# Substitutions in a minibinder against MobC

The target was the plasmid mobilization relaxosome protein MobC from Bacteroidales.

Target sequence: MRRYNSRPSKGRPKLPAEERKSIVVPVKYDLDKYEIMMNKAIVAGLNRSEYIRQASIHCTVTERLKPKDVKAIRDLQGIAENLNRIAKFCSSILNRGSTNENLVQLFRDIYECRDFILSLIKTYRNTPDSI

Starting binder sequence: DENEKNAKKADKLADESDKIIADALKKLKAASNGEEGATFDNDDKEKVFKKLFKILEKVVEIFVKAL

Modelled complex:
């Protein structure tokens, strides 16, 4: 009956070529960001290289605006334009008086802004964050 | 006069809405860039639009009462 060498601190098999960590990607950090990364590796109980591999493989990078974020910015900017126009229109009428045509236009602007804001409240209430 | 005071109140409400929107955009961009601790989910967006709706209501109230 044969026995394997049972020394517990030696004899780890080499990984197959497709499983070896052979590809090098140089990455530059500034000092502040390097310290953040190293602290996270220490807290995770991982060496630097293993932390970087696990974080990069499992992390979702959000470096560009998502379509939902572009829409939110557009919606906010549209309300800003509408509210400023309405307030200036109100101020002009209060300071200089009004015509029937100006009052009709002001109330149309108010109703359009109201309907727009209400539609946005409904949209964001009903839209899942994960999409 | 009274109308001038009310026009200034409407202008101040527009300025308040600009500040609310600027703060919301700052939070949205920080969350989109992955800044630590920064979030701006749809509950946050809904709250911002509710605040803007209240500002619109206040502007209309000032104007109607001034008539």
């Amino acid at each position: 009956m044969r026995r394997y060498n049972s020394r517990p601190s030696k004899g780890r098999p080499k990984l197959p070529a497709e499983e070896r960590k052979s590809i090098v990607v140089p990455v530059k950090y500034d000092l502040d960001k390097y310290e953040i990364m190293m602290n996270k590796a220490i807290v995770a109980g991982l060496n630097r290289s293993e932390y970087i591999r696990q974080a990069s493989i499992h992390c979702t990078v959000t470096e560009r605006l998502k379509p939902k974020d572009v829409k939110a910015i557009r919606d906010l900017q549209g309300i800003a334009e509408n509210l400023n126009r309405i307030a200036k229109f109100c101020s002009s009428i209060l300071n200089r008086g009004s015509t029937n045509e100006n009052l009709v236009q002001l109330f149309r602007d108010i109703y359009e802004c109201r309907d727009f804001i209400l539609s946005l409240i409904k949209t964001y209430r009903n839209t899942p964050d994960s999409i | 006069d009274e109308n001038e005071k009310n026009a200034k109140k409407a202008d101040k409400l527009a300025d308040e809405s600009d500040k609310i929107i600027a703060d919301a955009l700052k939070k949205l961009k920080a969350a989109s860039n992955g800044e630590e601790g920064a979030t701006f989910d749809n509950d946050d967006k809904e709250k911002v639009f509710k605040k803007l709706f209240k500002i619109l209501e206040k502007v209309v109230e000032i104007f109607v009462k001034a008539l």

All structures and binding outcomes were predicted from models, and none was measured.

## Phe49Leu and Phe53Leu

In the binder's second helix, Phe49 lay against target Leu76, Ile79, Leu120, Ile121 and Tyr124, and Phe53 against target Arg114, Ile117 and Leu118. Changing both to leucine was predicted to improve binding greatly, and this candidate became the running best. Leu49 traded target Leu76 and Ile79 for Ile117, while Leu53 kept Ile117 and Leu118. The first helix gained contacts with target Ile73, Gln77 and Asn84, suggesting that smaller hydrophobic side chains let the binder seat better.

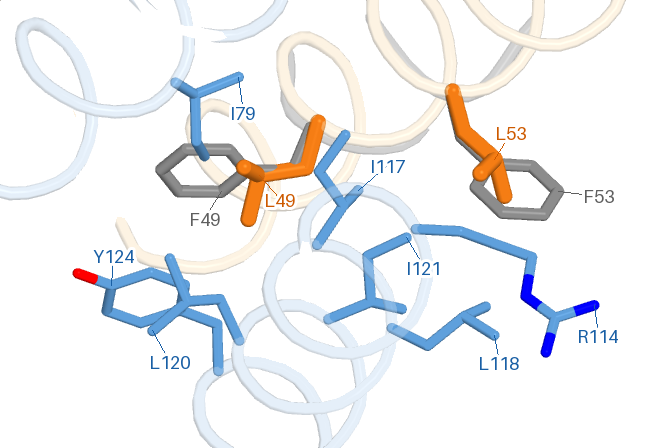
Phe49Leu and Phe53Leu near target Ile117, Leu118 and Tyr124, with old side chains gray, new ones orange and target residues blue. Dashes in these pictures mark polar contacts in a single prediction; the text counts only contacts that most of the models share.

## Asp15Lys and Asn42Asp

Binder Asp15 had no stable contact, whereas Asn42, at the start of the second helix, touched target Tyr124 and hydrogen-bonded to Asp129 and the Thr127 backbone. The modelled interaction got much weaker, and the pair was discarded. Lys15 engaged nothing, and Asp42 retained only target Tyr124. Aspartate lacks asparagine's side-chain hydrogen-bond donor, which may have mattered while the bonds to target Asp129 were in place.

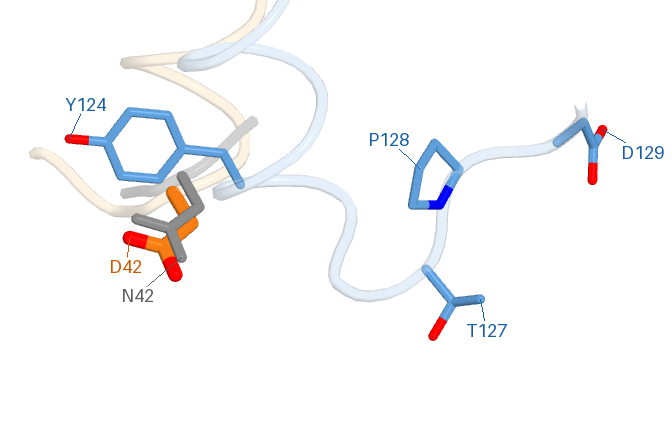
Asn42Asp beside target Tyr124, Thr127 and Asp129.

## Lys29Gln and Asn33Tyr

Late in the binder's first helix, Lys29 rested on target Ile73, and Asn33 grazed target Thr62, Glu63 and Leu65. Predicted affinity was essentially unchanged, so the running best stood. Tyr33 settled against target Leu65 as Gln29 largely withdrew from Ile73, possibly an even trade.

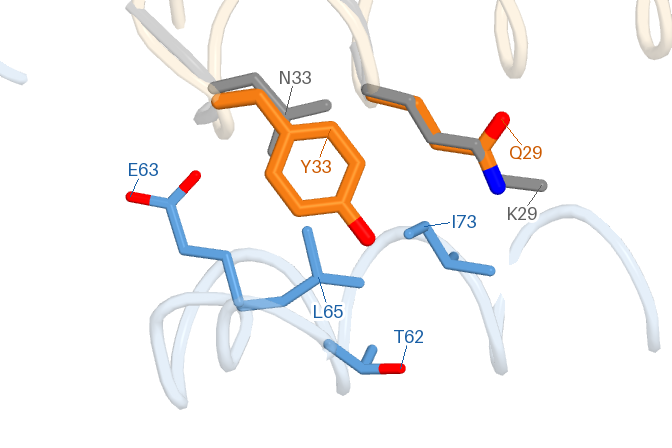
Lys29Gln and Asn33Tyr near target Leu65 and Ile73.

## Ala14Leu and Asn42Ser

Binder Ala14, midway along the first helix, touched target Asn84, and Asn42 held the target loop at Thr127 and Asp129. This candidate was expected to reduce affinity sharply and was set aside. No reliable binding arrangement emerged, so contacts could not explain the result. Leucine may have crowded the interface, or serine may have been too short to reach the loop.

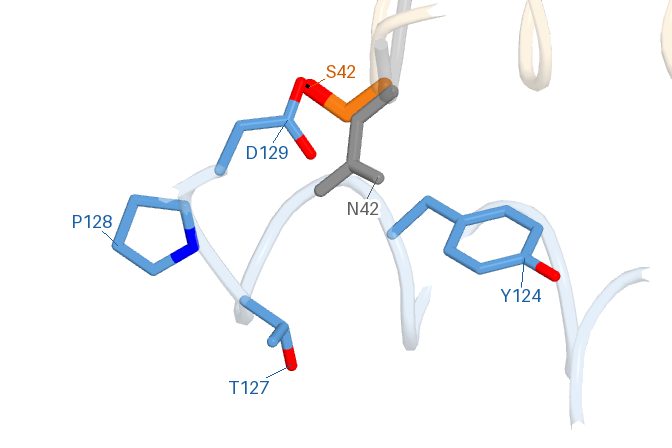
Asn42Ser with target Tyr124, Thr127 and Asp129.

## Ala24Arg, Asp41Gly, Ile62Gly and Phe63Met

Binder Ala24 brushed target Leu76, loop residue Asp41 sat near the like-charged target Asp129, and Ile62 had no lasting contact. Binder Phe63 covered a hydrophobic patch of target Cys90, Ile93, Leu94, Leu103, Leu106 and Phe107. The modelled interface deteriorated markedly, and none of these substitutions was kept. Met63 lost target Leu103 and Phe107, while Arg24, Gly41 and Gly62 offered little or no contact. Glycine at 62 may also have loosened the second helix, though no single cause was isolated.

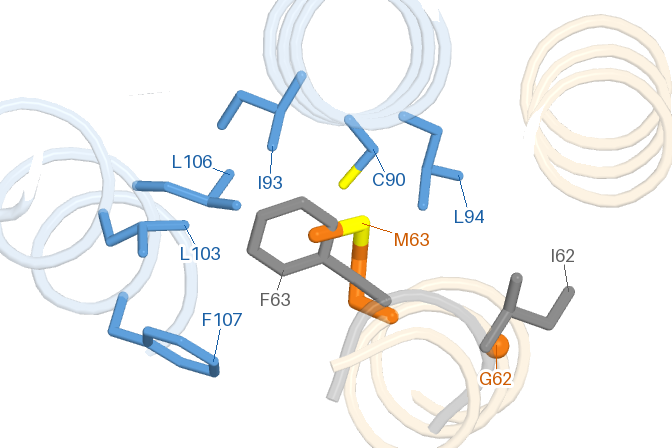
Ile62Gly and Phe63Met near target Cys90, Leu94, Leu103 and Phe107.

## Leu25Tyr and Leu49Trp

Binder Leu25 met target Ile73, Leu76 and Gln77, and Leu49 met target Ile117, Leu120, Ile121 and Tyr124. The aromatic replacements were predicted to impair binding severely and were dropped. Tyr25 kept only target Ile73. Trp49 reached target Leu76 and Ile79, as phenylalanine had, and binder Asn42 lost its hydrogen bonds to target Asp129. Bulky rings at 49 thus appeared to fit less well than leucine, although Tyr25 could have shared responsibility.

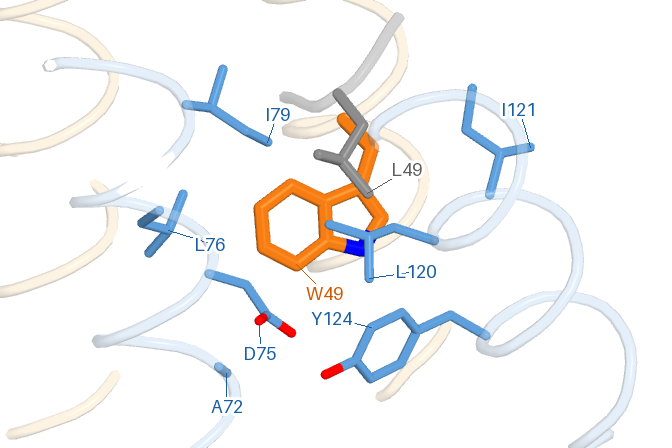
Leu49Trp among target Leu76, Ile79, Ile121 and Tyr124.

## Ala14Arg and Asp18Glu

Binder Ala14 and Asp18, a helical turn apart, both contacted target Asn84, the latter through a hydrogen bond. Lengthening both was expected to reduce affinity greatly, leaving the running best in place. The complex could not be modelled with confidence. One plausible reading was that the helix passed too close to the target here for longer side chains.

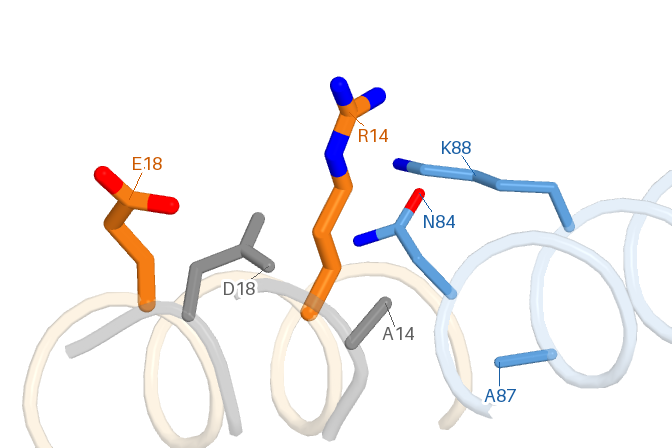
Ala14Arg and Asp18Glu, laid onto the earlier design's pose, with target Asn84, Ala87 and Lys88.

## Asn42Tyr

This candidate changed only binder Asn42, which touched target Tyr124 and hydrogen-bonded to Thr127 and Asp129. The modelled interaction became far weaker, and asparagine was retained. Tyr42 still met target Tyr124 but made none of the hydrogen bonds, and a new salt bridge from binder Lys45 to target Asp129 did not compensate. The site probably suited a compact polar group better than a large ring.

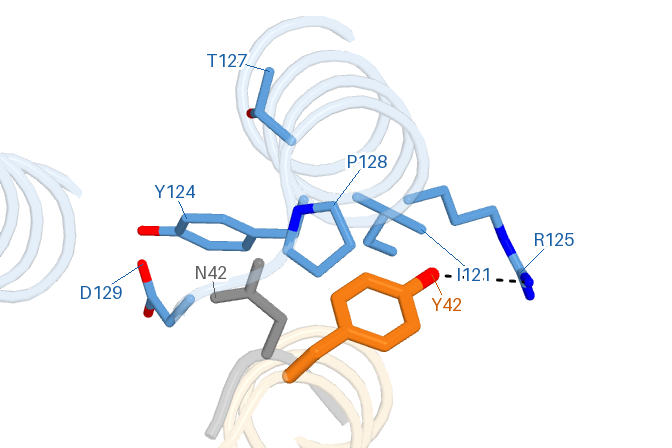
Asn42Tyr near target Tyr124, Thr127 and Asp129.

## Ala10Ile

Ala10, in the binder's first helix, only skimmed target Ala87 and Ser91. Isoleucine was predicted to improve binding, and the candidate became the running best. Ile10 packed against target Ala87 and Cys90, and binder Ala66 gained target Leu94, although some contacts elsewhere faded. The larger nonpolar side chain probably filled space that alanine had left open.

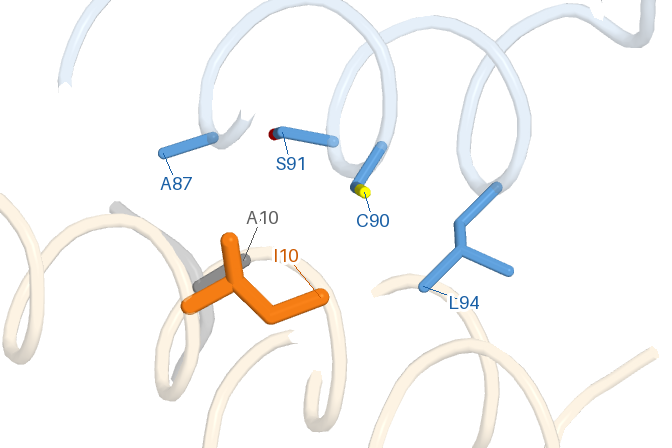
Ala10Ile facing target Ala87, Cys90 and Ser91.

## Ala14Lys and Leu28Glu

Binder Ala14 now lay lightly against target Asn84 and Ala87, while Leu28, further along the same helix, contacted target Asp69 and Ile73. The modelled interface deteriorated substantially, and the pair was rejected. The binder adopted a different pose, with Lys14 on target Ile79 and Asn82 and Glu28 salt-bridged to target Arg96. Crowding at 14, or an acid placed beside target Asp69, could have disfavored the original arrangement.

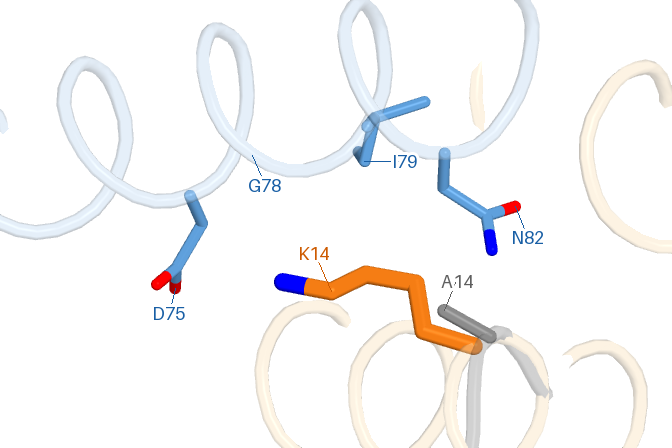
Ala14Lys, with the old binder laid onto the new pose, near target Ile79 and Asn82.

## Asn6Tyr, Ala14Gly, Leu25Gln and Phe63Ile

Binder Asn6 had marginal contact with target Leu94, as did Ala14 with target Asn84 and Ala87. Binder Leu25 rested on target Ile73 and Leu76, and Phe63 spanned its hydrophobic patch. Expected affinity hardly moved, and the running best remained. Ile63 kept only target Cys90 and Leu94, and Gly14 made no stable contact. Tyr6, however, packed against target Leu94, and Gln25 hydrogen-bonded to target Gln77 and the Ile73 backbone, so gains may have balanced losses.

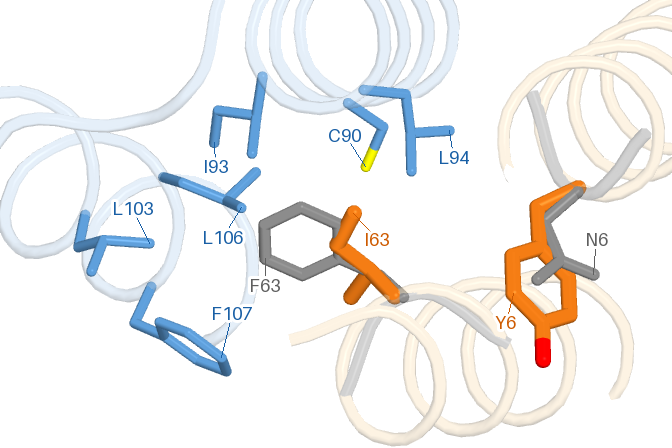
Asn6Tyr and Phe63Ile near target Cys90, Leu94 and Phe107.

## Phe63Leu

Binder Phe63, near the end of the second helix, contacted target Cys90, Ile93, Leu94, Leu103, Leu106 and Phe107. With leucine, the modelled interaction stayed about as strong, and the substitution was not adopted. Leu63 gave up target Ile93 and Leu103, but binder Leu67 picked up the latter. The patch apparently needed hydrophobic cover more than an aromatic ring.

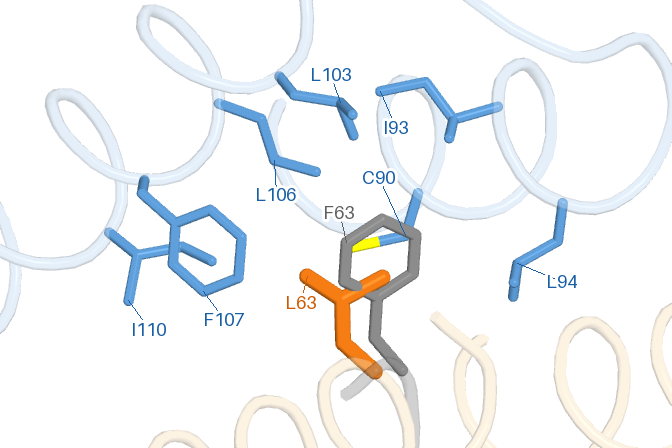
Phe63Leu against target Cys90, Leu94, Leu106 and Phe107.

## Ala14Lys, Lys45Arg, Leu52Ala and Leu53Ile

Binder Ala14 grazed target Asn84 and Ala87. In the second helix, Lys45 touched target Tyr124, Leu52 target Leu83, and Leu53 target Ile117 and Leu118. Together the substitutions were predicted to impair binding heavily and were discarded. The pose changed again, placing Lys14 by target Asp75 and Ile79 and Arg45 by target Gln105, with Ala52 and Ile53 scarcely engaged. Bulk at 14 was a recurring suspect, but poorer central packing was also plausible.

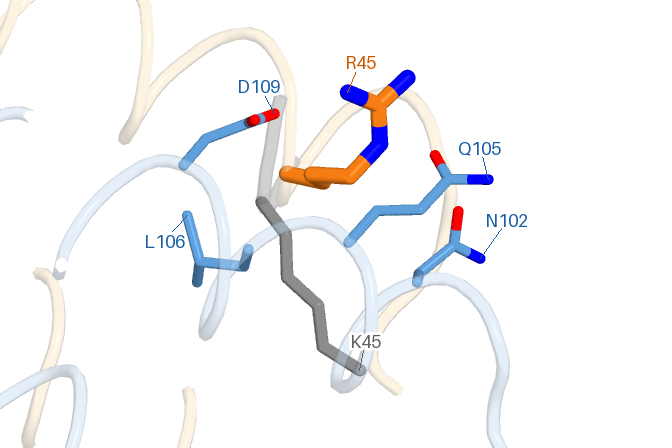
Lys45Arg, with the old binder laid onto the new pose, beside target Asn102, Gln105 and Leu106.

## Asn33Lys, Thr39Ser, Val59Met and Val64Ile

Binder Asn33 brushed target Thr62, Glu63 and Leu65, and loop residue Thr39 had no stable partner. In the second helix, Val59 skimmed target Ala87 and Cys90, and Val64 touched target Phe107. This candidate was expected to enhance affinity and became the running best. Lys33 packed against target Leu65, Met59 met Ala87 and Ile64 kept Phe107, while Ser39 remained unengaged. Longer side chains probably closed small gaps, though their individual contributions were unresolved.

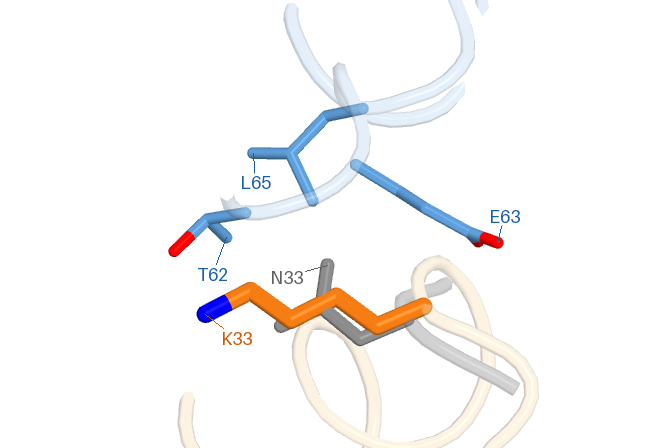
Asn33Lys near target Thr62, Glu63 and Leu65.

## Ala7Ser, Ala22Lys, Asn42Asp and Lys45Ile

Binder Ala7 touched target Ser91, Ala22 had no lasting contact, and Lys45 lay on target Tyr124. Binder Asn42 still contacted target Tyr124 and Asp129, but now hydrogen-bonded only to the Thr127 backbone. Predicted binding was little affected, and the running best was kept. Ser7 hydrogen-bonded to target Ser91 and Asn95, Lys22 stayed free, and Asp42 and Ile45 both met target Tyr124. Asn42Asp may have been tolerated here because Ser7 compensated, or because the bonds to target Asp129 were already absent.

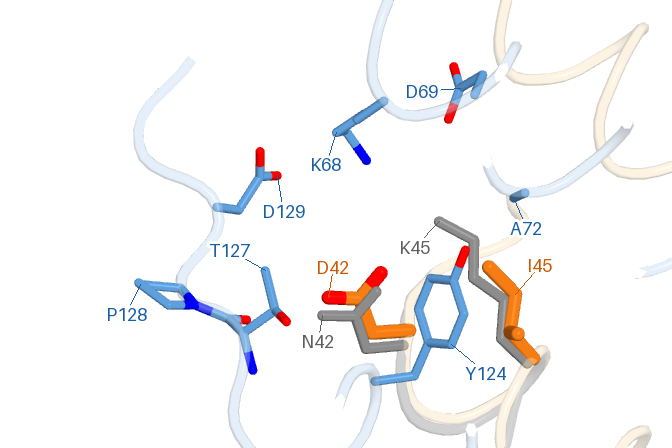
Asn42Asp and Lys45Ile near target Tyr124, Thr127 and Asp129.

## Asn6Leu

Asn6, early in the binder's first helix, lay at the fringe of target Leu94. The modelled interface held steady with leucine, which was not carried forward. Although binder Ala7 gained contact with target Leu94, Leu6 itself only grazed it, probably burying too little surface to matter.

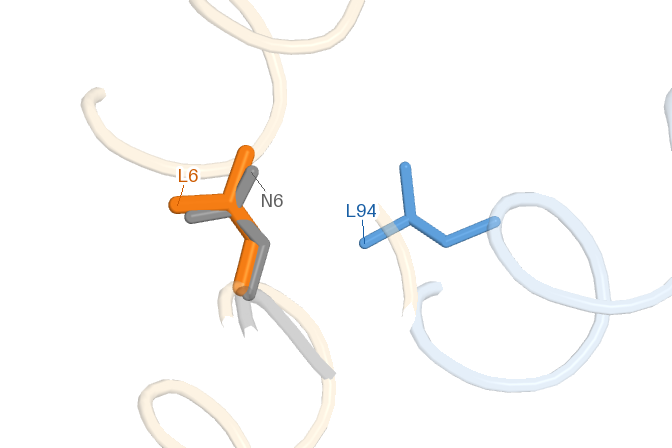
Asn6Leu beside target Leu94.

## Ser32Pro, Leu53Phe, Met59Leu and Phe63Leu

Binder Ser32 hydrogen-bonded to target Asp69 and the Lys66 backbone. Binder Leu53 contacted target Arg114, Ile117 and Leu118, Met59 touched target Ala87, and Phe63 covered its patch. The modelled interaction weakened greatly, and the candidate was rejected. Pro32 lost the hydrogen bonds, and binder Lys33 left target Leu65. Phe53 kept the same partners, while Leu59 and Leu63 made less contact. Since Phe63Leu alone had been neutral, a helix end disrupted by proline was a likely cause, though the changes at 53 and 59 could have contributed.

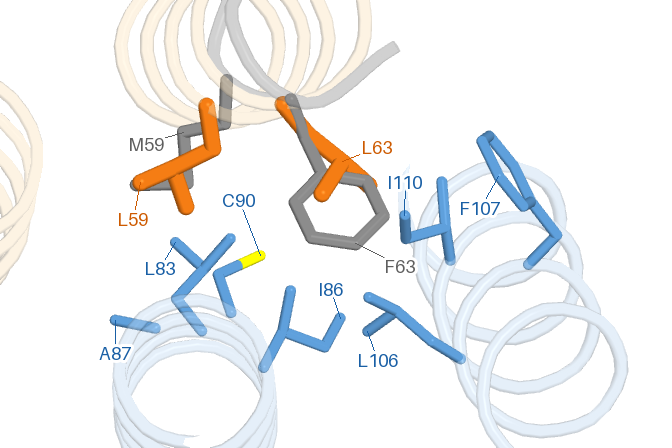
Met59Leu and Phe63Leu near target Ala87, Cys90, Leu106 and Phe107.

## The best design and what the predictions favored

The best design carried Ala10Ile, Asn33Lys, Thr39Ser, Phe49Leu, Phe53Leu, Val59Met and Val64Ile. It had a confidently modelled interface and was predicted to bind far better than the starting binder.

Final binder sequence: DENEKNAKKIDKLADESDKIIADALKKLKAASKGEEGASFDNDDKEKVLKKLLKILEKMVEIFIKAL

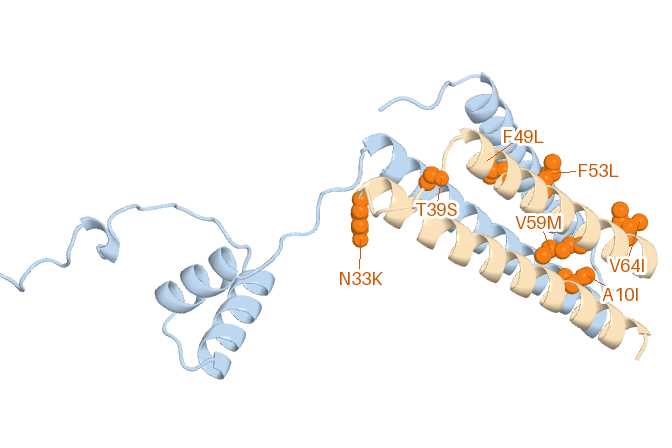
The final complex, with the target pale blue, the binder pale orange and side chains that differ from the start as orange spheres.

The predictions favored a hydrophobic face fitted closely to the target's helices. Binder positions 49 and 53 did best as a pair of leucines against target Ile117, Leu118, Leu120 and Ile121, and isoleucine outperformed alanine at 10, facing target Ala87 and Cys90. Binder 63 accepted phenylalanine or leucine on the patch around target Leu94 and Phe107. Binder Ile21, Leu25, Leu28, Leu52, Leu56, Met59, Val60 and Ile64 extended this face, although none was tested alone.

Polar contacts completed the modelled interface, linking binder Asp11 to target Ser91, Asp18 to Asn84, Ser32 to Asp69, Asn42 to Thr127 and Glu46 to Arg125. Asparagine was the safest choice at binder 42, where tyrosine alone was predicted to be very costly. The predictions also favored alanine or glycine at binder 14, as every candidate with a larger residue there lost the original pose. Other substitutions to avoid, on evidence from combinations only, were large rings at binder 25 and 49, an acid at 28, proline at 32 and glycine within the second helix.